Nanobody design against a RelE/StbE family toxin

The target is an addiction module toxin of the RelE/StbE family from Cyanophyceae, or possibly one domain of it. The site spans a strand running through its glutamine, isoleucine, glutamate and phenylalanine near the N-terminus, the neighbouring helices, and a charged patch further along the chain.

Target sequence: MSYQIEFSRRAEKNLKRLSRQDQKRISDKIDTLAQEPRPSGVEKLQGRGEDAYRIRVGMYRVLYEIRDRELVILGVAEKVHWLVK

Starting nanobody: QVQLQESGGGLVQPGGSLRLSCAASGFTLSDYQLRWYRQAPGEEREFVAFISSEVDITNYADSVKGRFTISRDNGKNTLYLQMNSLKPEDTAVYFCVAGRTIRDLSWGQGTQVTVSS

Computed backbone of the complex, before any changes:
Amino acid sequence: MSYQIEFSRRAEKNLKRLSRQDQKRISDKIDTLAQEPRPSGVEKLQGRGEDAYRIRVGMYRVLYEIRDRELVILGVAEKVHWLVK
Amino acid sequence: QVQLQESGGGLVQPGGSLRLSCAASGFTLSDYQLRWYRQAPGEEREFVAFISSEVDITNYADSVKGRFTISRDNGKNTLYLQMNSLKPEDTAVYFCVAGRTIRDLSWGQGTQVTVSS
């Protein structure tokens, strides 16, 4: 079962700043999320009604949300604090 | 205002290849997330391939992974789908799709691909 991927404008802007190597690492991880959107090691964001998650990819964190059959990439940043704001 | 026109469909034998093109007018393709969908007779539209707007991150349906390649040429404002190792089950109308979000998609008119011996 595969989820359709969407990127927010913020996530696209975040990714544009990264090296091609880091973009590929994140892309490969997103591919696996499209097949299994709640893998082991994922952190569910608490205190909201949203189905939102954060996962580690090397030195980066990927913030995403699951909506029906969509996986929406909300942001990518080094260290988590930028994504929370 | 946004217009998408597919081309390159046709009849091909199993194991053959086709390259679909999608010419965009009224907008710049690199500003949009782009997708290919297909629809066989009597079936719902099926996701085929995705490419992100600025960094060319791609994703494919399992049924086409390894055989199909989505790409774009920003200089020609054109989206492509390279289809290799075609099978009868790939027979469908193929649609070029553009959107900033999955909820606000612009669709091309479609091009027929038929894989038959």
């Amino acid at each position: 079962m595969s989820y359709q991927i969407e990127f927010s404008r913020r996530a696209e802007k975040n990714l544009k700043r990264l090296s091609r190597q880091d973009q590929k690492r994140i892309s490969d991880k997103i591919d696996t999320l499209a097949q299994e959107p709640r893998p082991s090691g994922v952190e569910k964001l608490q205190g909201r009604g949203e189905d939102a998650y954060r996962i580690r990819v090397g030195m980066y964190r990927v913030l995403y949300e699951i909506r029906d059959r969509e996986l929406v990439i909300l942001g990518v940043a080094e260290k988590v604090h930028w994504l929370v704001k | 205002q946004v217009q998408l026109q597919e081309s390159g469909g046709g009849l091909v034998q199993p194991g053959g290849s086709l390259r679909l093109s999608c010419a965009a007018s009224g907008f710049t393709l690199s500003d949009y997330q782009l997708r290919w969908y297909r629809q066989a007779p009597g079936e719902e539209r099926e996701f085929v391939a995705f490419i992100s707007s600025e960094v060319d991150i791609t994703n494919y349906a399992d049924s086409v992974k390894g055989r199909f390649t989505i790409s774009r040429d920003n200089g020609k404002n054109t989206l492509y789908l390279q289809m290799n190792s075609l099978k009868p089950e790939d027979t469908a109308v193929y649609f070029c799709v553009a959107g900033r979000t999955i909820r606000d998609l612009s669709w091309g008119q479609g091009t027929q691909v038929t894989v038959s011996s």

Residues are numbered sequentially along each chain, not by an antibody scheme. Every structure and effect described here comes from computation, and none has been measured. Each mutant is made from the incumbent, the best design so far, and compared with it.

1. What happens with Gln33Lys/Val55Leu? In CDR1, Gln33 lies against the target's Phe7 and hydrogen bonds to its backbone, while Val55 in CDR2 touches the target's Leu15, Lys16 and Gln23. Predicted affinity falls sharply, and no reliable binding pose emerges. Lysine may be a poor substitute for the amide, or leucine may fit badly, but this pair cannot separate the two. The starting design remains the incumbent.

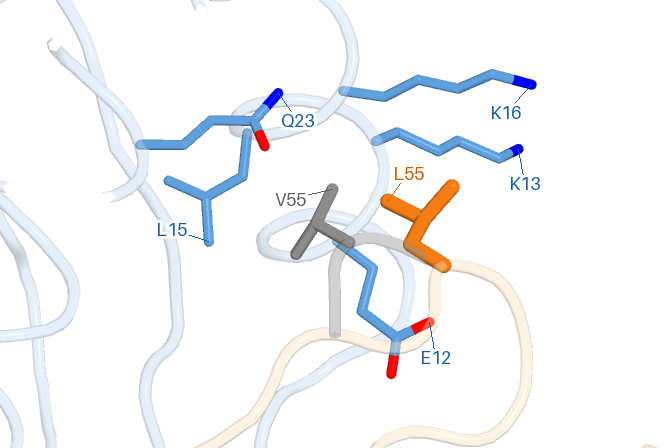
Val55Leu near target Glu12, Lys13, Leu15, Lys16 and Gln23, with the old side chain gray, the new one orange and the target's residues blue. Dashes in these pictures mark polar contacts in a single prediction; a bond that most other predictions lack is treated as absent in the text.

2. How does Ser52Thr fare, at a CDR2 position that rests against the target's Phe7? Predicted affinity is about unchanged. Threonine keeps that contact and also touches the target's Glu12. There seems to be room for an extra methyl group but no reward for it, so serine stays.

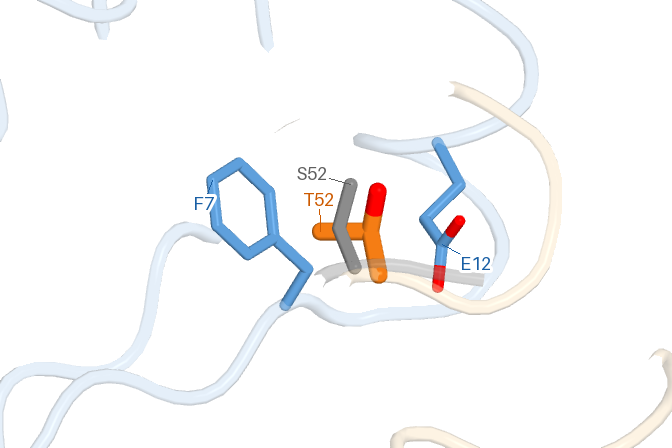
Ser52Thr beside target Phe7 and Glu12.

3. What comes of Ser53Ala/Arg100Lys? Ser53 in CDR2 hydrogen bonds to the target's Glu12 through both backbone and side chain, and Arg100 in CDR3 sits near the target's similarly charged Arg9. The pair is predicted to be helpful and becomes the incumbent. Ala53 keeps only the backbone bond, and Lys100 still puts a positive charge near Arg9. These contacts do not explain the gain, and neither mutation can be credited alone.

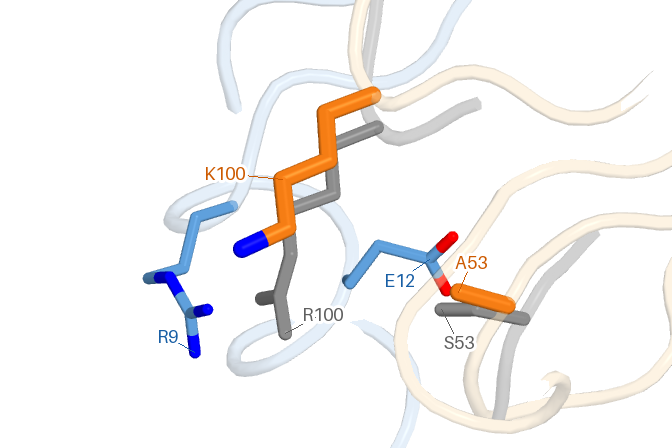
Ser53Ala and Arg100Lys with target Arg9 and Glu12.

4. What does Arg35Tyr do in CDR1, where the arginine hydrogen bonds to the backbone of the target's Ile5? The result is a large predicted loss, and the mutant cannot be placed on the target with confidence. A rigid ring may struggle to reach the strand as the long, flexible arginine does. Arg35 is retained.

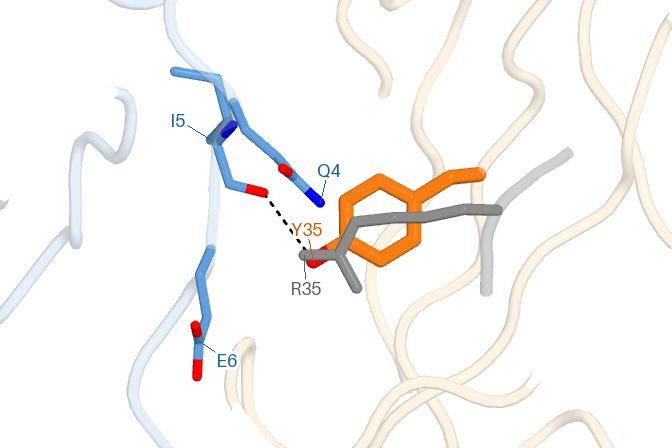
Arg35Tyr next to target Gln4, Ile5 and Glu6.

5. What about Val55Leu alone, replacing the valine that meets the target's Leu15, Lys16 and Gln23? Predicted affinity falls. Leucine keeps Leu15 and Lys16, gives up Gln23, and now touches and hydrogen bonds through its backbone to the target's Glu12. The nanobody's Ser52 also gains a bond to Glu12, while its Ile57 loses Leu15. The longer side chain probably shifts the loop into a poorer fit despite the new bonds, and valine is kept.

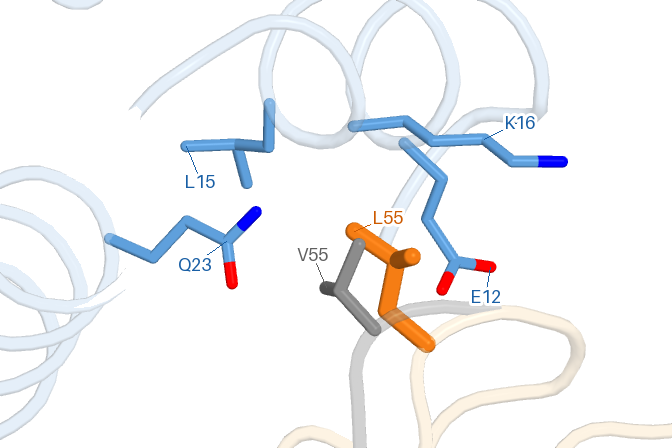
Val55Leu among target Glu12, Leu15, Lys16 and Gln23.

6. How does Arg35Lys compare with the arginine that bonds to the target's Ile5 backbone? It is predicted to be very harmful, leaving no trustworthy pose, and is dropped. Since lysine preserves the charge, the position seems to need something more, perhaps the reach and hydrogen bonding geometry of the guanidinium group.

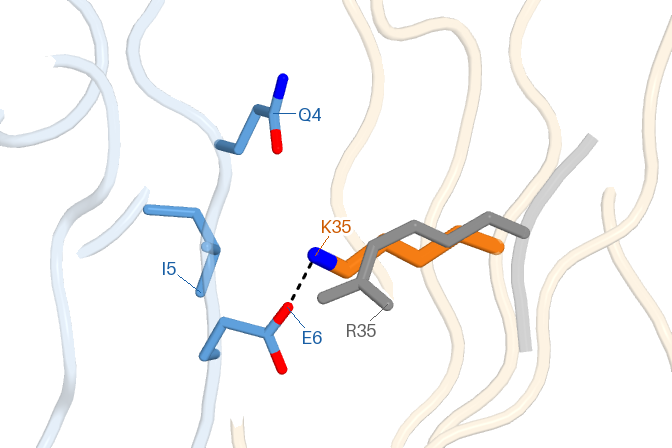
Arg35Lys next to target Gln4, Ile5 and Glu6.

7. What follows from Glu54Leu? This CDR2 glutamate forms a salt bridge with the target's Lys16, and also lies against the target's Glu12 and bonds to it through the backbone. There is a predicted gain, and the mutant becomes the incumbent. Leucine keeps the backbone bond and settles against the target's Arg9, Glu12 and Lys13, while the nanobody's Ser52 and Val55 backbone gain hydrogen bonds to Glu12. Removing a negative charge beside Glu12 and covering the carbon stems of these charged residues apparently outweighs the salt bridge.

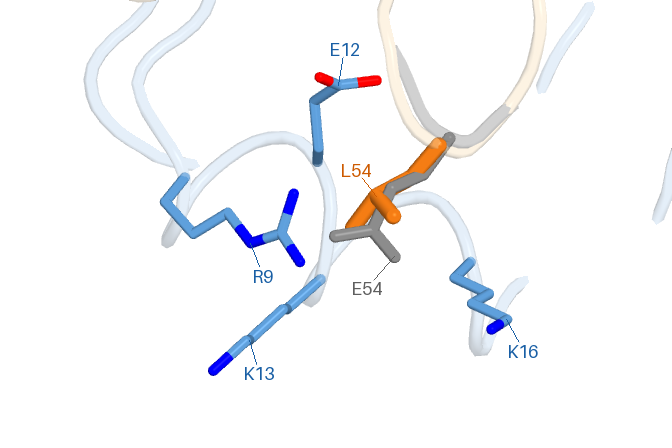
Glu54Leu with target Arg9, Glu12, Lys13 and Lys16.

8. What difference does Ile102Leu make in CDR3? The isoleucine touches the target's Gln4 and Glu70 and makes a backbone hydrogen bond to its Glu6. Predicted affinity rises, so leucine is carried forward. It keeps those interactions and adds close contact with Glu6. Alongside it, the nanobody's Thr101 now meets Glu6, and its Arg103 forms a salt bridge with the target's Asp68. Moving the side chain's branch outward probably lets CDR3 seat more closely.

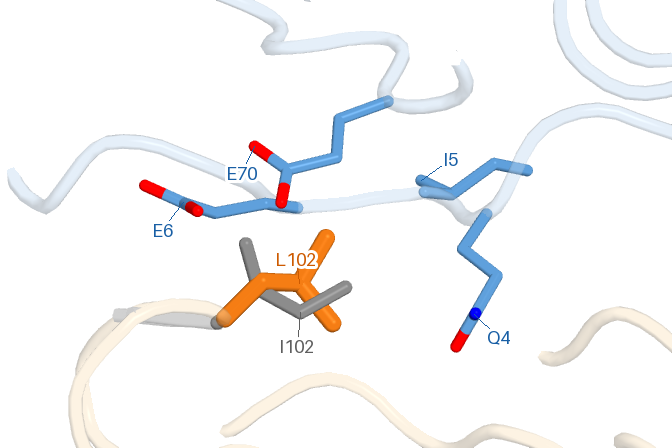
Ile102Leu with target Gln4, Ile5, Glu6 and Glu70.

9. Where does Ser52Asp lead, now that the serine both touches the target's Phe7 and hydrogen bonds to its Glu12? Predicted affinity drops steeply, and no dependable pose remains. Threonine, which keeps a neutral hydroxyl, was tolerated earlier, so the likely trouble is a carboxylate beside Glu12. Serine stays.

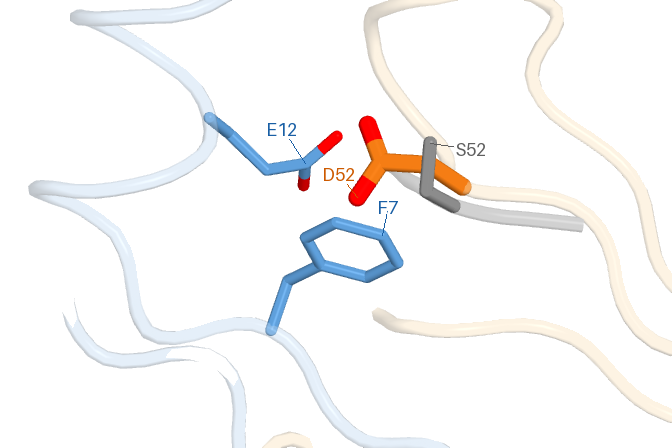
Ser52Asp laid onto the earlier design's pose, beside target Phe7 and Glu12.

10. What is the effect of Ala53Val, at a residue whose backbone bonds to the target's Glu12? It is predicted to be harmful and is set aside. Valine keeps the bond and presses against Glu12, and the nanobody's Leu54 reaches the target's Lys16. However, the nanobody's Ser52 and Val55 lose their bonds to Glu12, suggesting that added bulk distorts the loop around this glutamate.

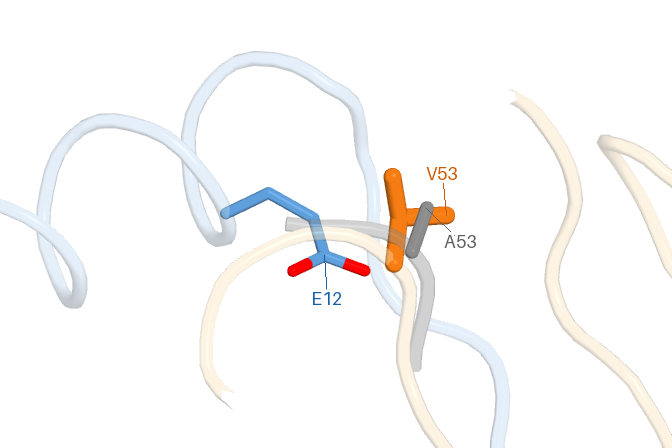
Ala53Val beside target Glu12.

11. What does Phe50Ile change in CDR2, where the ring spans the target's Ile5 and Phe7? It brings a predicted loss. Isoleucine reaches Phe7 but not Ile5, and the nanobody's Ser52 and Val55 lose their bonds to Glu12, although its framework Phe47 picks up the target's Gln4. The broad ring probably covers this hydrophobic patch better and steadies the loop, and it is retained.

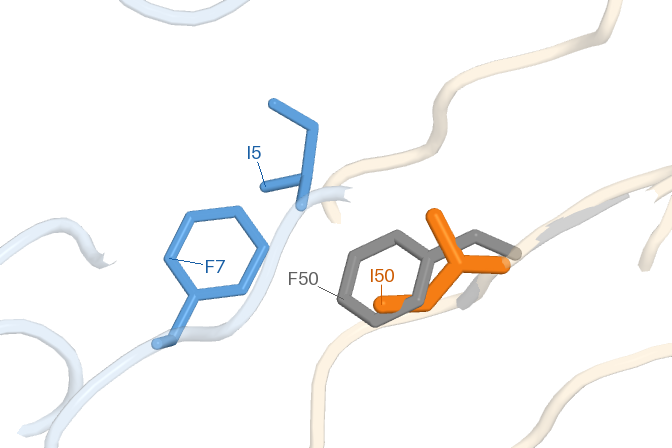
Phe50Ile with target Ile5 and Phe7.

12. How does Leu54Asp/Thr58Ile turn out? Leu54 rests on the target's Arg9, Glu12 and Lys13 and bonds to Glu12 through its backbone, while Thr58, also in CDR2, only grazes the target's Ser27 and Asp31. Predicted affinity falls a long way, and the incumbent stands. Asp54 makes just faint contact with Glu12 and Lys16, Ile58 remains peripheral, and the nanobody's Ser52 loses its bond to Glu12. An acid at 54 is the likelier cause, given the seventh mutant, but it is not isolated here.

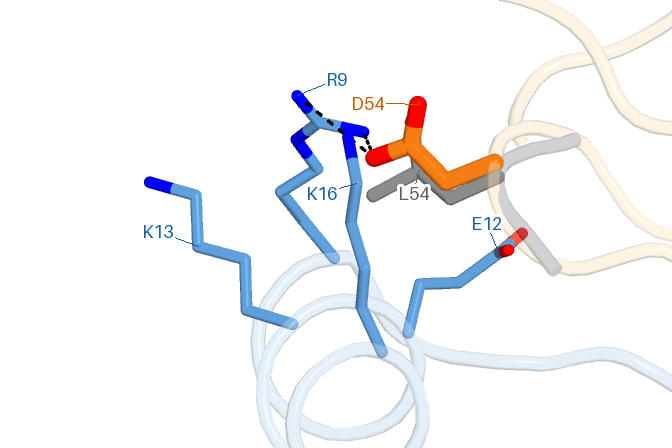
Leu54Asp with target Arg9, Glu12, Lys13 and Lys16.

13. What results from Ser52Glu/Leu102Met? Ser52 touches the target's Phe7 and bonds to its Glu12, and Leu102 lies against the target's Gln4, Glu6 and Glu70 with a backbone bond to Glu6. The pair gives a large predicted loss, with no credible pose, and is discarded. Repulsion from Glu12 would fit the result for aspartate at 52, though methionine's share is unknown.

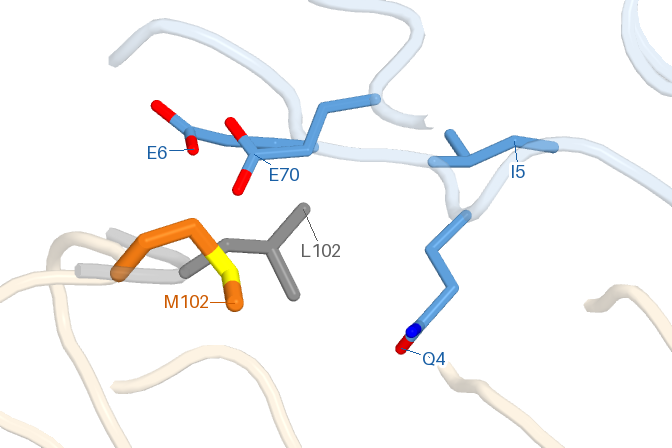
Leu102Met laid onto the earlier design's pose, with target Gln4, Ile5, Glu6 and Glu70.

14. What does Arg35Tyr do in the present incumbent, whose arginine still bonds to the target's Ile5 backbone? Predicted affinity falls, though less than before. This time there is a pose, and tyrosine makes the same bond. The nanobody's Gln33 and Phe47 gain contact with the target's Glu6 and Gln4 respectively, while its Leu54 loses the target's Lys13. The intervening mutations may help the interface accommodate the ring, at the cost of a shifted fit. Arginine stays.

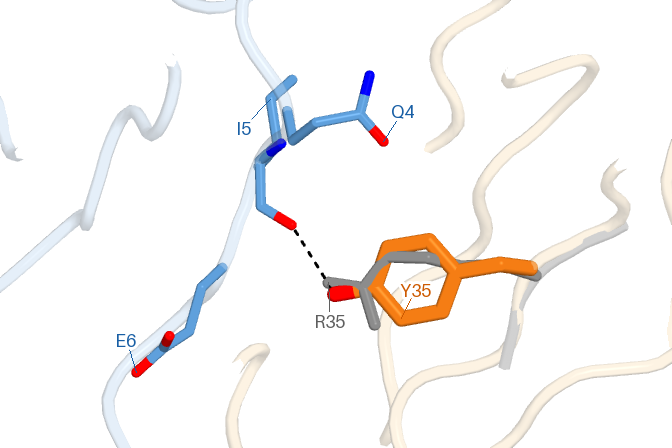
Arg35Tyr with target Gln4, Ile5 and Glu6.

15. How about Ile57Gln, at a CDR2 position touching the target's Phe7 and Ser27? The mutation is predicted to be harmful and is not kept. Glutamine holds on to Phe7, reaches the target's Leu15 and hydrogen bonds to Ser27. The contacts alone do not explain the loss, but burying an amide beside hydrophobic residues may cost more than the bond returns.

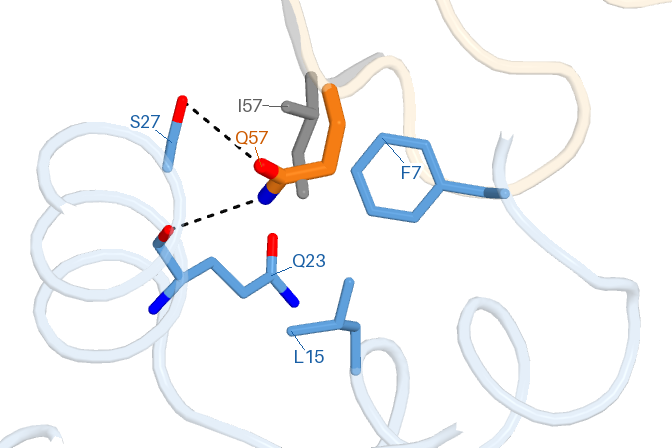
Ile57Gln among target Phe7, Leu15, Gln23 and Ser27.

16. What happens with Val55Gly? The valine contacts the target's Leu15, Lys16 and Gln23, and its backbone bonds to the target's Glu12. The predicted loss is large, and no convincing pose is found. Glycine probably leaves a gap against the helices and loosens the loop. With leucine also disfavored, valine appears to be about the size that fits, and it stays.

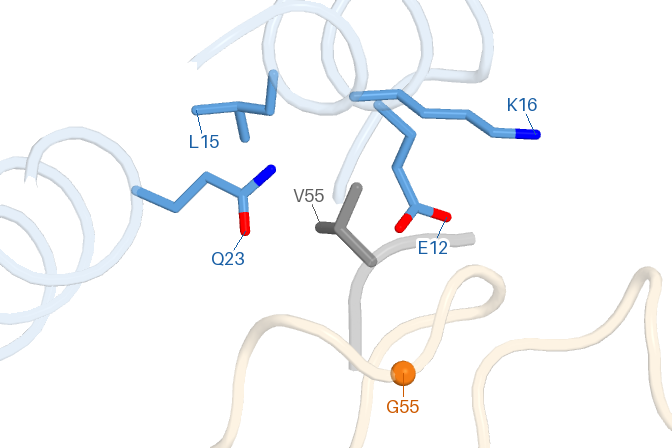
Val55Gly laid onto the earlier design's pose, with target Glu12, Leu15, Lys16 and Gln23.

The best design is the eighth mutant, which carries Ser53Ala/Glu54Leu/Arg100Lys/Ile102Leu. Its predicted affinity is far above that of the start, and its interface is modelled with confidence.

Final nanobody: QVQLQESGGGLVQPGGSLRLSCAASGFTLSDYQLRWYRQAPGEEREFVAFISALVDITNYADSVKGRFTISRDNGKNTLYLQMNSLKPEDTAVYFCVAGKTLRDLSWGQGTQVTVSS

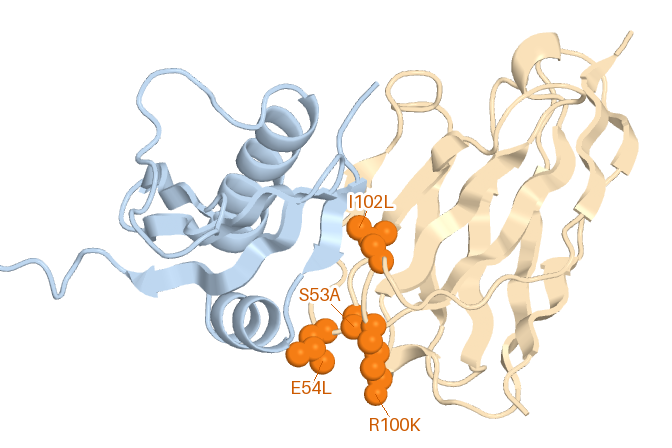
The whole final complex, with the target pale blue, the nanobody pale orange and the side chains that differ from the start as orange spheres.

What does this target want from a binder? Along its Gln4 to Phe7 strand, the predictions favor the nanobody's Arg35 bonding to the backbone, its aromatic Phe50 covering Ile5 and Phe7, and a hydrophobic Ile57 beside Phe7. The nanobody's Gln33, Tyr37 and Asn59 add hydrogen bonds, though none is tested alone. In CDR3, leucine is favored at 102, with neighbouring Arg103 pairing with the target's Asp68 and Glu70.

Around the target's Glu12, the predictions favor an uncharged CDR2 loop that offers hydrogen bonds: a small hydroxyl side chain at 52, a small residue at 53, leucine at 54 and valine at 55. They weigh against acids at 52 or 54, added bulk at 53, leucine or glycine at 55, isoleucine at 50, glutamine at 57, and lysine or tyrosine in place of Arg35.